# Refining an antibody against a DUF7660 domain-containing protein

The target is a DUF7660 domain-containing protein from *Sphaerimonospora thailandensis*.

Target sequence (possibly one domain of the protein): MVEVNELGDGLEEVRARGDLVQFIQGLRLNLREDSSSWENVSLDGYLEAMSAWLEDLEGLMNNKGHPVPENPSWALIAEMLQAAAVYE

Starting antibody Fv, with heavy (H:) and light (L:) chains each numbered sequentially: VH: QVQLVQSGAEVKKPGSSVKVSCKASGGRSRSQAISWVRQAPGQGLEWMGGILRFFDDINYAQKFQGRVTITADESTSTAYMELSSLRSEDTAVYYCARLVRLSSSSGGRRASAFLIWGQGTTVTVSS VL: QSALTQPASVSASPGQSITISCTGTSSDIGKYNSVSWYQQHPGKAPKLLIFDVSSRPSGVSHRFSGSKSGNTASLTISGLQAEDEADYYCASLLEVLYAVFGTGTKVTVL

Here is the predicted structure of the unmutated complex.
Amino acid sequence: MVEVNELGDGLEEVRARGDLVQFIQGLRLNLREDSSSWENVSLDGYLEAMSAWLEDLEGLMNNKGHPVPENPSWALIAEMLQAAAVYE
Amino acid sequence: QVQLVQSGAEVKKPGSSVKVSCKASGGRSRSQAISWVRQAPGQGLEWMGGILRFFDDINYAQKFQGRVTITADESTSTAYMELSSLRSEDTAVYYCARLVRLSSSSGGRRASAFLIWGQGTTVTVSS
Amino acid sequence: QSALTQPASVSASPGQSITISCTGTSSDIGKYNSVSWYQQHPGKAPKLLIFDVSSRPSGVSHRFSGSKSGNTASLTISGLQAEDEADYYCASLLEVLYAVFGTGTKVTVL
């Protein structure tokens, strides 16, 4: 039985490399089962959105009053991968 | 095709508040970045603030900081703008507009613009 | 952030070309290529004409073109037609979810 999670599910649980592996498998399942929730479904569009989100990251963090991290955590990488699905 | 439908006209007294809604409907596209822009009679467009719905990222123009509150309800695809401590100078048409990243002729990174606009909500503040 | 400066009005006869300027600073127009132009007929919501300085969205006439030099962006309307009589606004997107509009230009077709 395949359970389809919503985008954003499990992000808080990403602490180590293995958690990111599982998070990515969740994204793959979500794309297959609920692609209508994705703005960026082509590989080219997804990669472009990822680049755009990263370019905007400082502004996004500043708008929330959060510091911009010097080094990416596994959680930040997971956040980036999720953001690329919906960033328009 | 995505549409933005706003709530109806309002007449308010000075000192009160108004809350305008903006519902996204139609099409596949999801309203992720909604801005609020107002236009006083005979005047130009003035950006008030906006929200990135999925990310809960909110920004306000300095002029309205402290008086404007922008929120969104994901379940109903509706954004809201509330303006408090109303004065006669707040009489205007209030628009919501969706910021959309579009493919440019240069072929590089998609560029943002206000492609989709609501019909406008007239707010009249009078004593 | 101050509004971008546009001329208050511009007029010309049908068939002529006009150019509307939009002047900002090195912190907005001079820094970002996220410049867009909007047409507004009386009683109507604005309509996007130009984005990314010079790109036209689908369905917008090739009579509209845009450019930028230094701190000034320009919209050119060639082959002026009666339906082009409207107000025109530039906008600059400075950062994520932050915008500033120009003061607006009323175009009159004589």

Every structure and binding change described here is a computer prediction, not a measurement.

## Trial 1: H:Asp56 to Ile and H:Arg101 to Ala

Changing H:Asp56 to Ile in CDR-H2 and H:Arg101 to Ala in CDR-H3 is predicted to be unfavorable for binding. Each change replaces a charged side chain with a nonpolar one. Neither the starting design nor this variant can be placed reliably on the target, so contacts cannot explain the decline. The starting design remains the baseline.

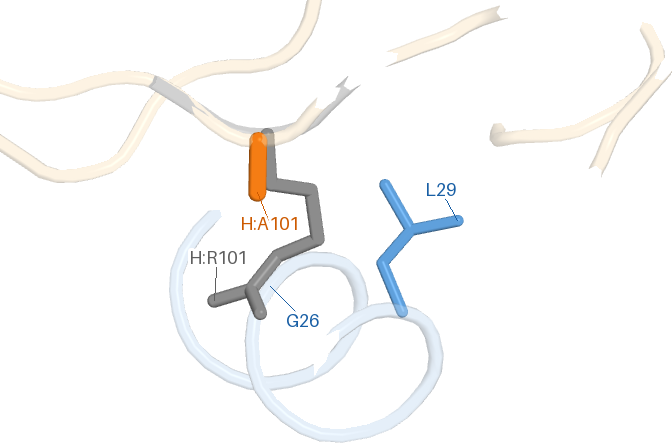
H:Arg101 to Ala near target Gly26 and Leu29, with the old binder overlaid on the new pose; in close-ups the old side chain is gray, the new one orange and target residues blue. Only one of the repeated predictions is pictured each time, with dashes for its possible hydrogen bonds; the discussion ignores those that don't recur across predictions.

## Trial 2: H:Asp57 to Asn

The H:Asp57 to Asn variant is predicted to engage the target far more strongly than the baseline. A defined binding pose now emerges. In CDR-H2, H:Asn57 rests against target Leu60 and Asn63, hydrogen bonding to the Leu60 backbone and to Asn63.

Asn is nearly the same shape as Asp, but it is neutral and can donate hydrogen bonds. That likely suits a backbone carbonyl, and shedding a negative charge may also help against this acidic target. The variant becomes the baseline.

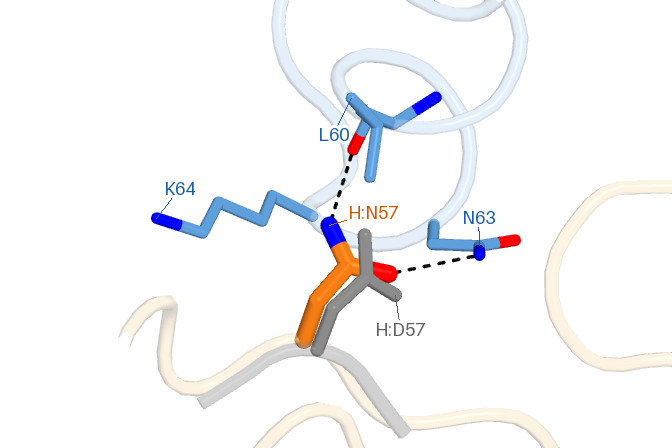
H:Asp57 to Asn, with target Leu60, Asn63 and Lys64.

## Trial 3: L:Val96 to Tyr

With L:Val96 changed to Tyr, the antibody is expected to bind worse. In CDR-L3, the valine lies against target Asp56, Gly59 and Leu60, while its backbone hydrogen bonds to Asn63. Tyrosine keeps only the Gly59 and Leu60 contacts, and H:Arg30 also loses its hydrogen bond to the target's Leu7 backbone. The large ring may fit this helical surface poorly and shift the antibody. Valine stays.

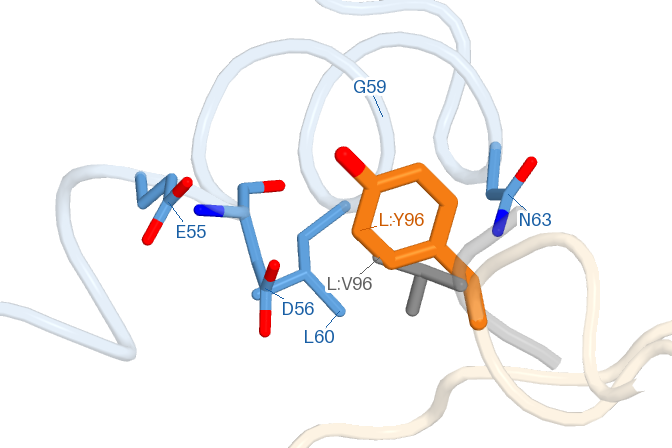
L:Val96 to Tyr, with target Glu55, Asp56, Gly59, Leu60 and Asn63.

## Trial 4: H:Arg98 to Phe

The computed effect of changing H:Arg98 to Phe is strongly unfavorable. This arginine, at the base of CDR-H3, forms a salt bridge with Glu88, the last residue of the target sequence. Phenylalanine cannot pair with a carboxylate in that way, and the variant has no dependable pose. The salt bridge probably helps anchor the complex, though the arginine may also support the loop's shape. The change is dropped.

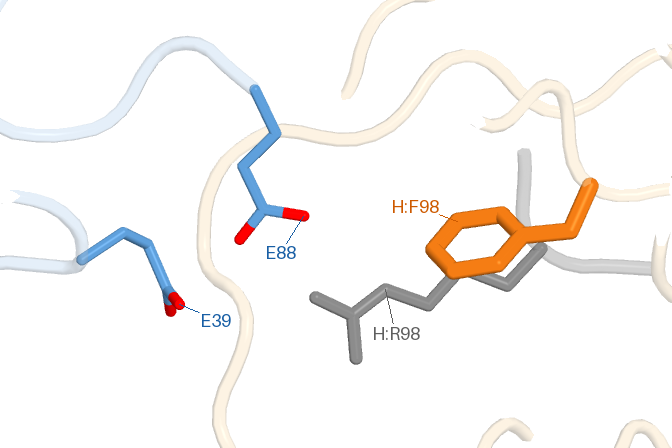
H:Arg98 to Phe, with target Glu39 and Glu88.

## Trial 5: L:Val96 to Ile

In the model, the L:Val96 to Ile variant engages the target about as strongly as the baseline. Isoleucine gives up the contact with target Gly59 but preserves those with Asp56 and Leu60, along with the backbone hydrogen bond to Asn63. Like valine, it is aliphatic and branched near the backbone, which may explain why it is tolerated where tyrosine is not. The baseline is unchanged.

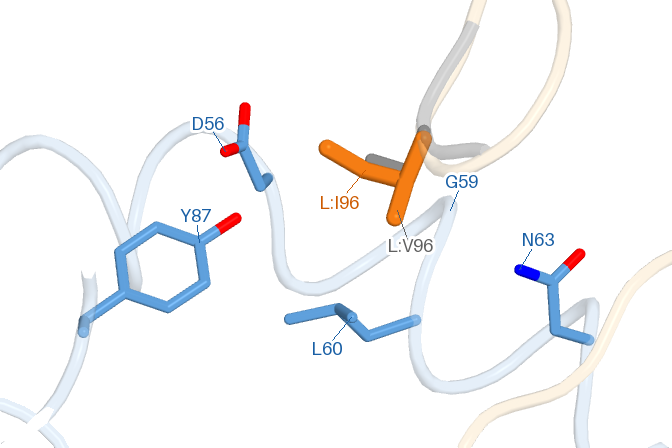
L:Val96 to Ile, with target Asp56, Gly59, Leu60, Asn63 and Tyr87.

## Trial 6: H:Arg28 to Tyr

The H:Arg28 to Tyr variant probably binds worse, according to the prediction. The CDR-H1 arginine touches target Ser36 and hydrogen bonds to the Trp38 backbone, whereas tyrosine makes no lasting contact. Elsewhere, H:Phe55 comes away from target Val86, and H:Arg109 loses its contact with Ala52 and its salt bridge to Asp56. Such scattered losses suggest that the whole antibody sits differently. Arginine is retained.

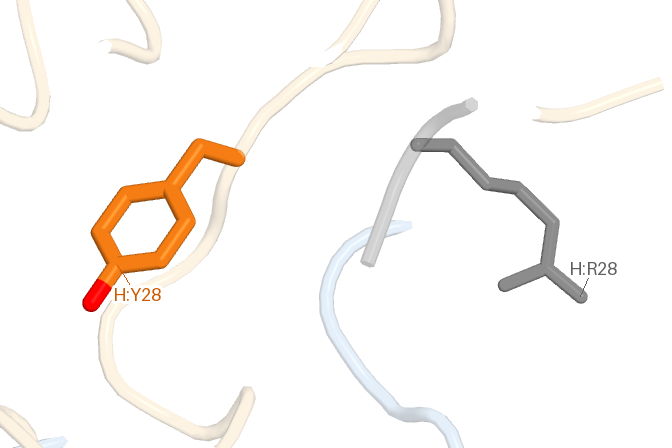
H:Arg28 to Tyr, with the old binder overlaid on the new pose and no target residue near enough to draw.

## Trial 7: H:Asn57 to Glu

Changing H:Asn57 to Glu is predicted to be highly unfavorable for binding. The asparagine's hydrogen bonds to target Leu60 and Asn63 give way to an uncertain pose. Glutamate, like the original aspartate, is negatively charged and has no side-chain donor for a backbone carbonyl. The poor showing of both acids suggests that this site prefers a neutral donor. H:Asn57 stays.

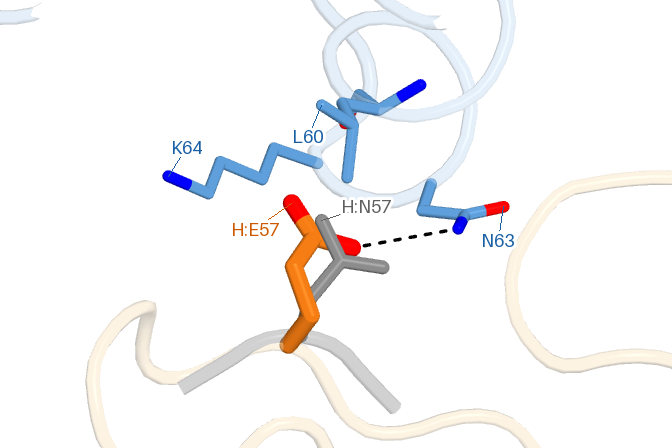
H:Asn57 to Glu, with target Leu60, Asn63 and Lys64.

## Trial 8: H:Asn57 to Gln and H:Arg110 to Lys

The variant combining H:Asn57 to Gln with H:Arg110 to Lys is modelled as engaging the target less strongly than the baseline. Glutamine reproduces the asparagine's contacts with target Leu60 and Asn63, although nearby H:Phe55 loses its backbone hydrogen bond to Lys64.

In CDR-H3, lysine keeps the arginine's packing and backbone hydrogen bond with target Glu48, but not the salt bridge or the hydrogen bonds to Asn40 and the Gly45 backbone. Either the longer amide or the loss of arginine's broad bonding group could be responsible. Neither change is kept.

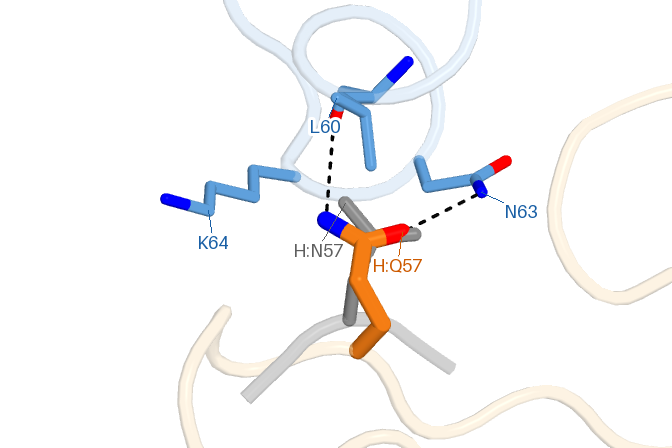
H:Asn57 to Gln, with target Leu60, Asn63 and Lys64.

## Trial 9: L:Val96 to His

With L:Val96 changed to His, predicted binding is much worse. Valine's fit against target Asp56, Gly59 and Leu60 is replaced by a pose too uncertain to read. Taken with tyrosine and isoleucine, this suggests that the site accepts compact aliphatic groups more readily than polar rings. The baseline keeps valine.

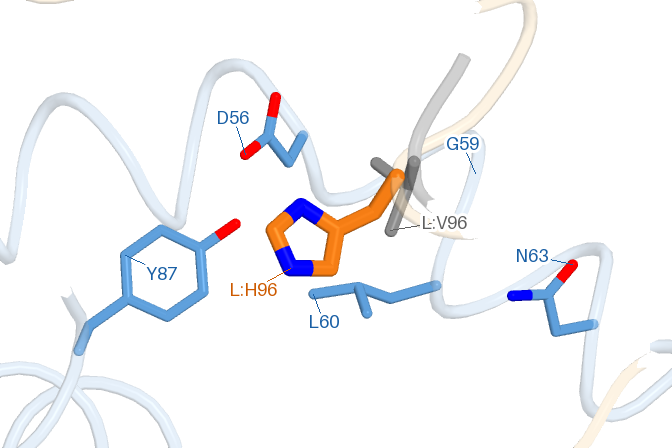
L:Val96 to His, with target Asp56, Gly59, Leu60, Asn63 and Tyr87.

## Trial 10: H:Phe54 to Leu and H:Asn57 to Thr

Together, H:Phe54 to Leu and H:Asn57 to Thr have an unfavorable computed effect. In CDR-H2, phenylalanine spans target Leu7, Gly8, Gln82 and Val86, while the smaller leucine reaches only Val86. Threonine still touches target Asn63 but makes none of the asparagine's hydrogen bonds.

H:Phe55 also loses its backbone bond to target Lys64, and L:Val96 loses its Gly59 contact and its bond to Asn63. Both changes plausibly loosen the interface, but their shares cannot be separated. The baseline stands.

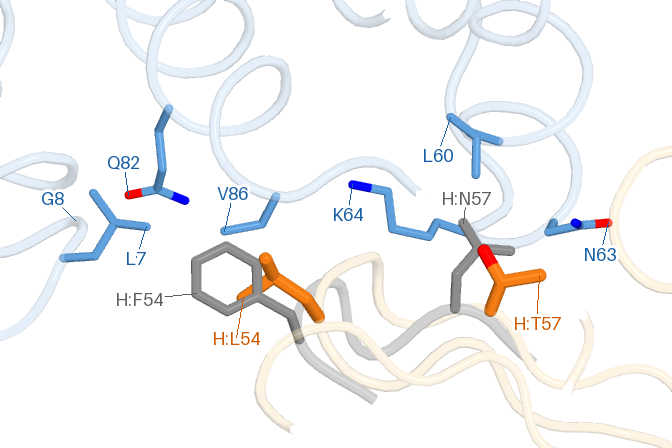
H:Phe54 to Leu and H:Asn57 to Thr, with target Leu7, Gly8, Leu60, Asn63, Lys64, Gln82 and Val86.

## Trial 11: H:Gln32 to Arg and H:Arg109 to Tyr

The variant carrying H:Gln32 to Arg and H:Arg109 to Tyr is expected to engage the target more weakly than the baseline. In CDR-H1, glutamine only grazes target Glu88, and the new arginine bonds to it through the binder's backbone, without a salt bridge.

In CDR-H3, H:Arg109 lies along target Ala52 and Glu55 and forms salt bridges with Glu55 and Asp56, whereas tyrosine finds no stable contact. Hydrogen bonds from H:Arg110 to target Asn40 and Glu48, and from H:Phe55 to Lys64, also disappear. Removing a charge from this acidic helix is a likely cost, though it is not tested alone. Both changes are dropped.

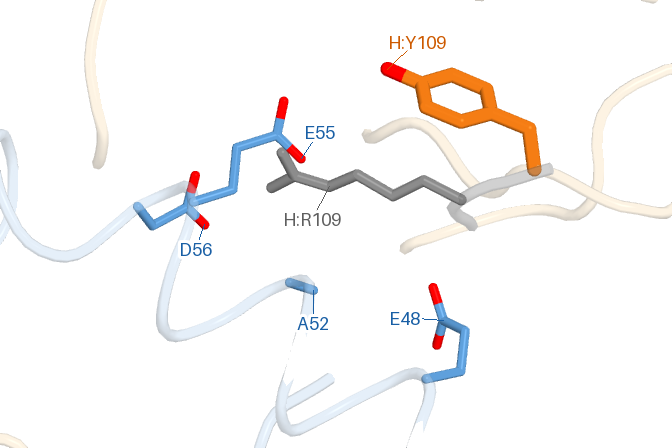
H:Arg109 to Tyr, with target Glu48, Ala52, Glu55 and Asp56.

## Trial 12: H:Arg28 to Tyr and H:Ser31 to Phe

Changing H:Arg28 to Tyr and H:Ser31 to Phe gives a variant predicted to bind far worse. In the baseline, the arginine contacts target Ser36 and Trp38, while the serine sits against Val86 and hydrogen bonds to its backbone. With both rings in CDR-H1, no reliable pose remains. Tyrosine alone cost less in trial 6, so phenylalanine probably adds to the damage, perhaps by crowding a spot suited to a small donor. The baseline is retained.

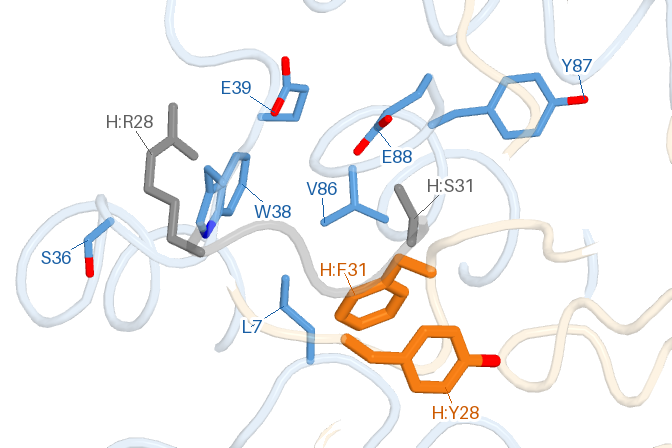
H:Arg28 to Tyr and H:Ser31 to Phe, with target Leu7, Ser36, Trp38, Glu39, Val86, Tyr87 and Glu88.

## Trial 13: H:Val100 to Arg

The predicted effect of changing H:Val100 to Arg is favorable for binding. The CDR-H3 valine makes no consistent contact, whereas arginine forms salt bridges with target Glu39 and Glu88. Its length and positive charge appear to let an idle position link acidic residues from separate loops of the target. This variant becomes the baseline.

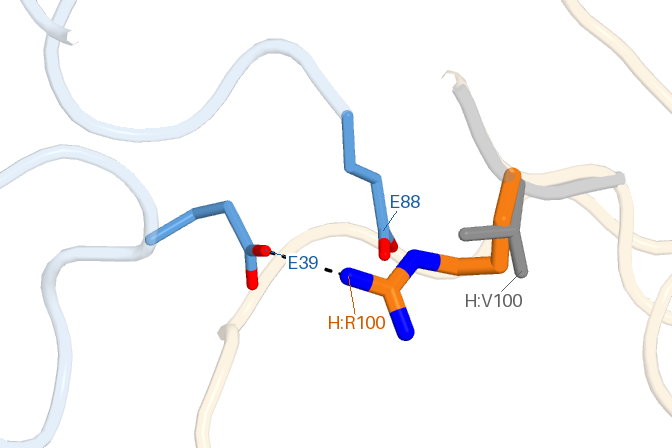
H:Val100 to Arg, with target Glu39 and Glu88.

## Trial 14: H:Ser112 to Arg and L:Glu95 to Gln

The variant with H:Ser112 to Arg and L:Glu95 to Gln is computed to engage the target more strongly than the baseline. Where the CDR-H3 serine has no regular partner, arginine forms a salt bridge with target Asp56 and a hydrogen bond to Tyr87. In CDR-L3, neither Glu nor Gln at position 95 holds a contact.

The gain comes even though L:Val96 loses its Gly59 contact and its backbone bond to Asn63. The arginine offers the visible explanation, but removing a negative charge could also help at a distance. Both changes enter the baseline.

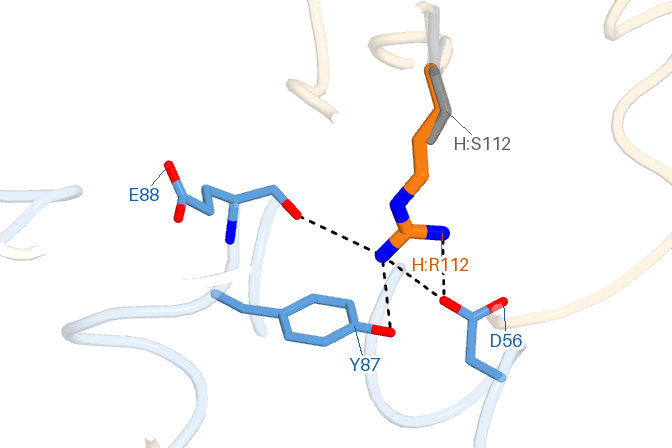
H:Ser112 to Arg, with target Asp56, Tyr87 and Glu88.

## Trial 15: H:Arg110 to Lys

The H:Arg110 to Lys variant is expected to bind about equally well. Lysine still leans on target Glu48 but loses the arginine's salt bridge and backbone hydrogen bond to it. Meanwhile, H:Arg30 gains a salt bridge with target Glu6, which may compensate, as may the preserved charge. This hints that glutamine contributed to the decline in trial 8, although that baseline was different. Arginine stays.

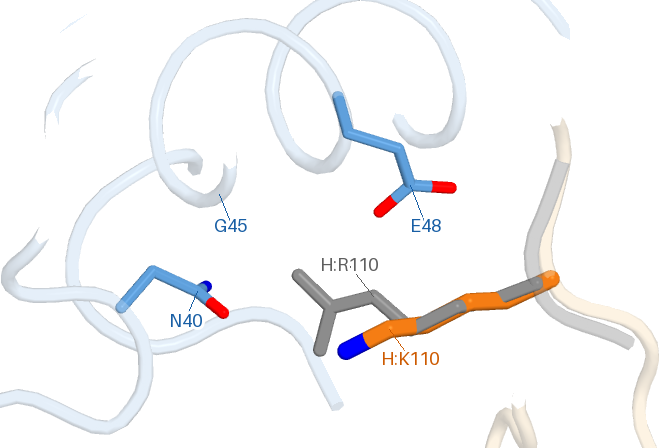
H:Arg110 to Lys, with target Asn40, Gly45 and Glu48.

## Trial 16: L:Leu94 to Ile

Changing L:Leu94 to Ile is predicted to be neutral for binding. Neither side chain maintains contact with the target from this CDR-L3 position, so exchanging similar hydrophobic groups probably leaves the interface much as it was. The change is not carried forward.

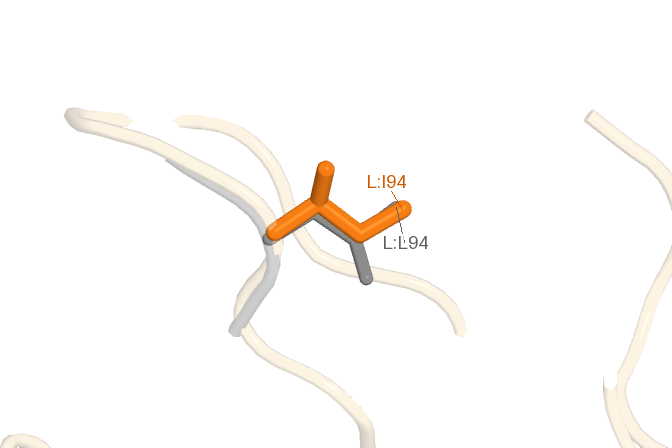
L:Leu94 to Ile, with no target residue within drawing distance.

## Trial 17: H:Ala33 to Asn

The H:Ala33 to Asn variant is modelled as engaging the target about as strongly as the baseline. Alanine's backbone hydrogen bonds to target Glu88 from CDR-H1, while asparagine only brushes that residue. L:Val96 regains its contact with target Gly59, and these small shifts may cancel. Alanine is kept.

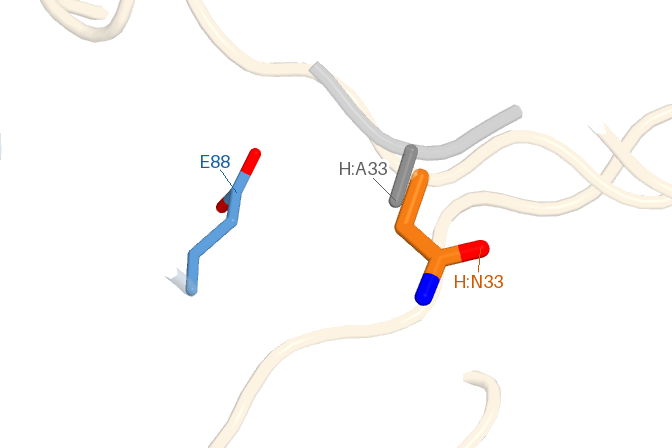
H:Ala33 to Asn, with target Glu88.

## The resulting design

The best design is the baseline from trial 14, which carries H:Asp57 to Asn, H:Val100 to Arg, H:Ser112 to Arg and L:Glu95 to Gln. It is predicted to bind far better than the starting design, with moderate confidence in the modelled interface.

Final sequences: VH: QVQLVQSGAEVKKPGSSVKVSCKASGGRSRSQAISWVRQAPGQGLEWMGGILRFFDNINYAQKFQGRVTITADESTSTAYMELSSLRSEDTAVYYCARLRRLSSSSGGRRARAFLIWGQGTTVTVSS VL: QSALTQPASVSASPGQSITISCTGTSSDIGKYNSVSWYQQHPGKAPKLLIFDVSSRPSGVSHRFSGSKSGNTASLTISGLQAEDEADYYCASLLQVLYAVFGTGTKVTVL

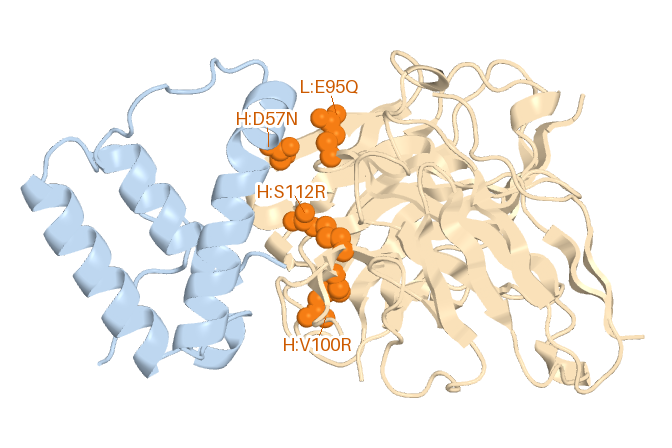
The whole final complex, with the target pale blue, the binder pale orange and side chains that differ from the start as orange spheres.

## What this target wants from a binder

The predictions favor long, positively charged side chains in CDR-H3, placed where they reach the target's acids. H:Arg98 and H:Arg100 converge on Glu88, and H:Arg100 also reaches Glu39. Along the acidic helix, H:Arg101 and H:Arg110 pair with Glu48, H:Arg109 with Glu55, and H:Arg112 with Asp56. Lysine appears tolerable at H:110. The backbones of H:Gln32 and H:Ala33 add hydrogen bonds to Glu88.

Beside these charges, the modelled interface favors a neutral hydrogen-bond donor at H:57, with Asn the best tried against target Leu60 and Asn63. The rings of H:Phe54 and H:Phe55 cover the largely hydrophobic patch around target Leu7, Ala83, Val86 and Tyr87. At L:96, Val or Ile suits the surface at Asp56 and Leu60.

The predictions argue against acids at H:57, Tyr or His at L:96, and aromatic replacements for H:Arg28 or H:Arg98. Rings at H:31 and H:109, and a smaller side chain at H:54, also look unpromising, though each is tested only alongside another change.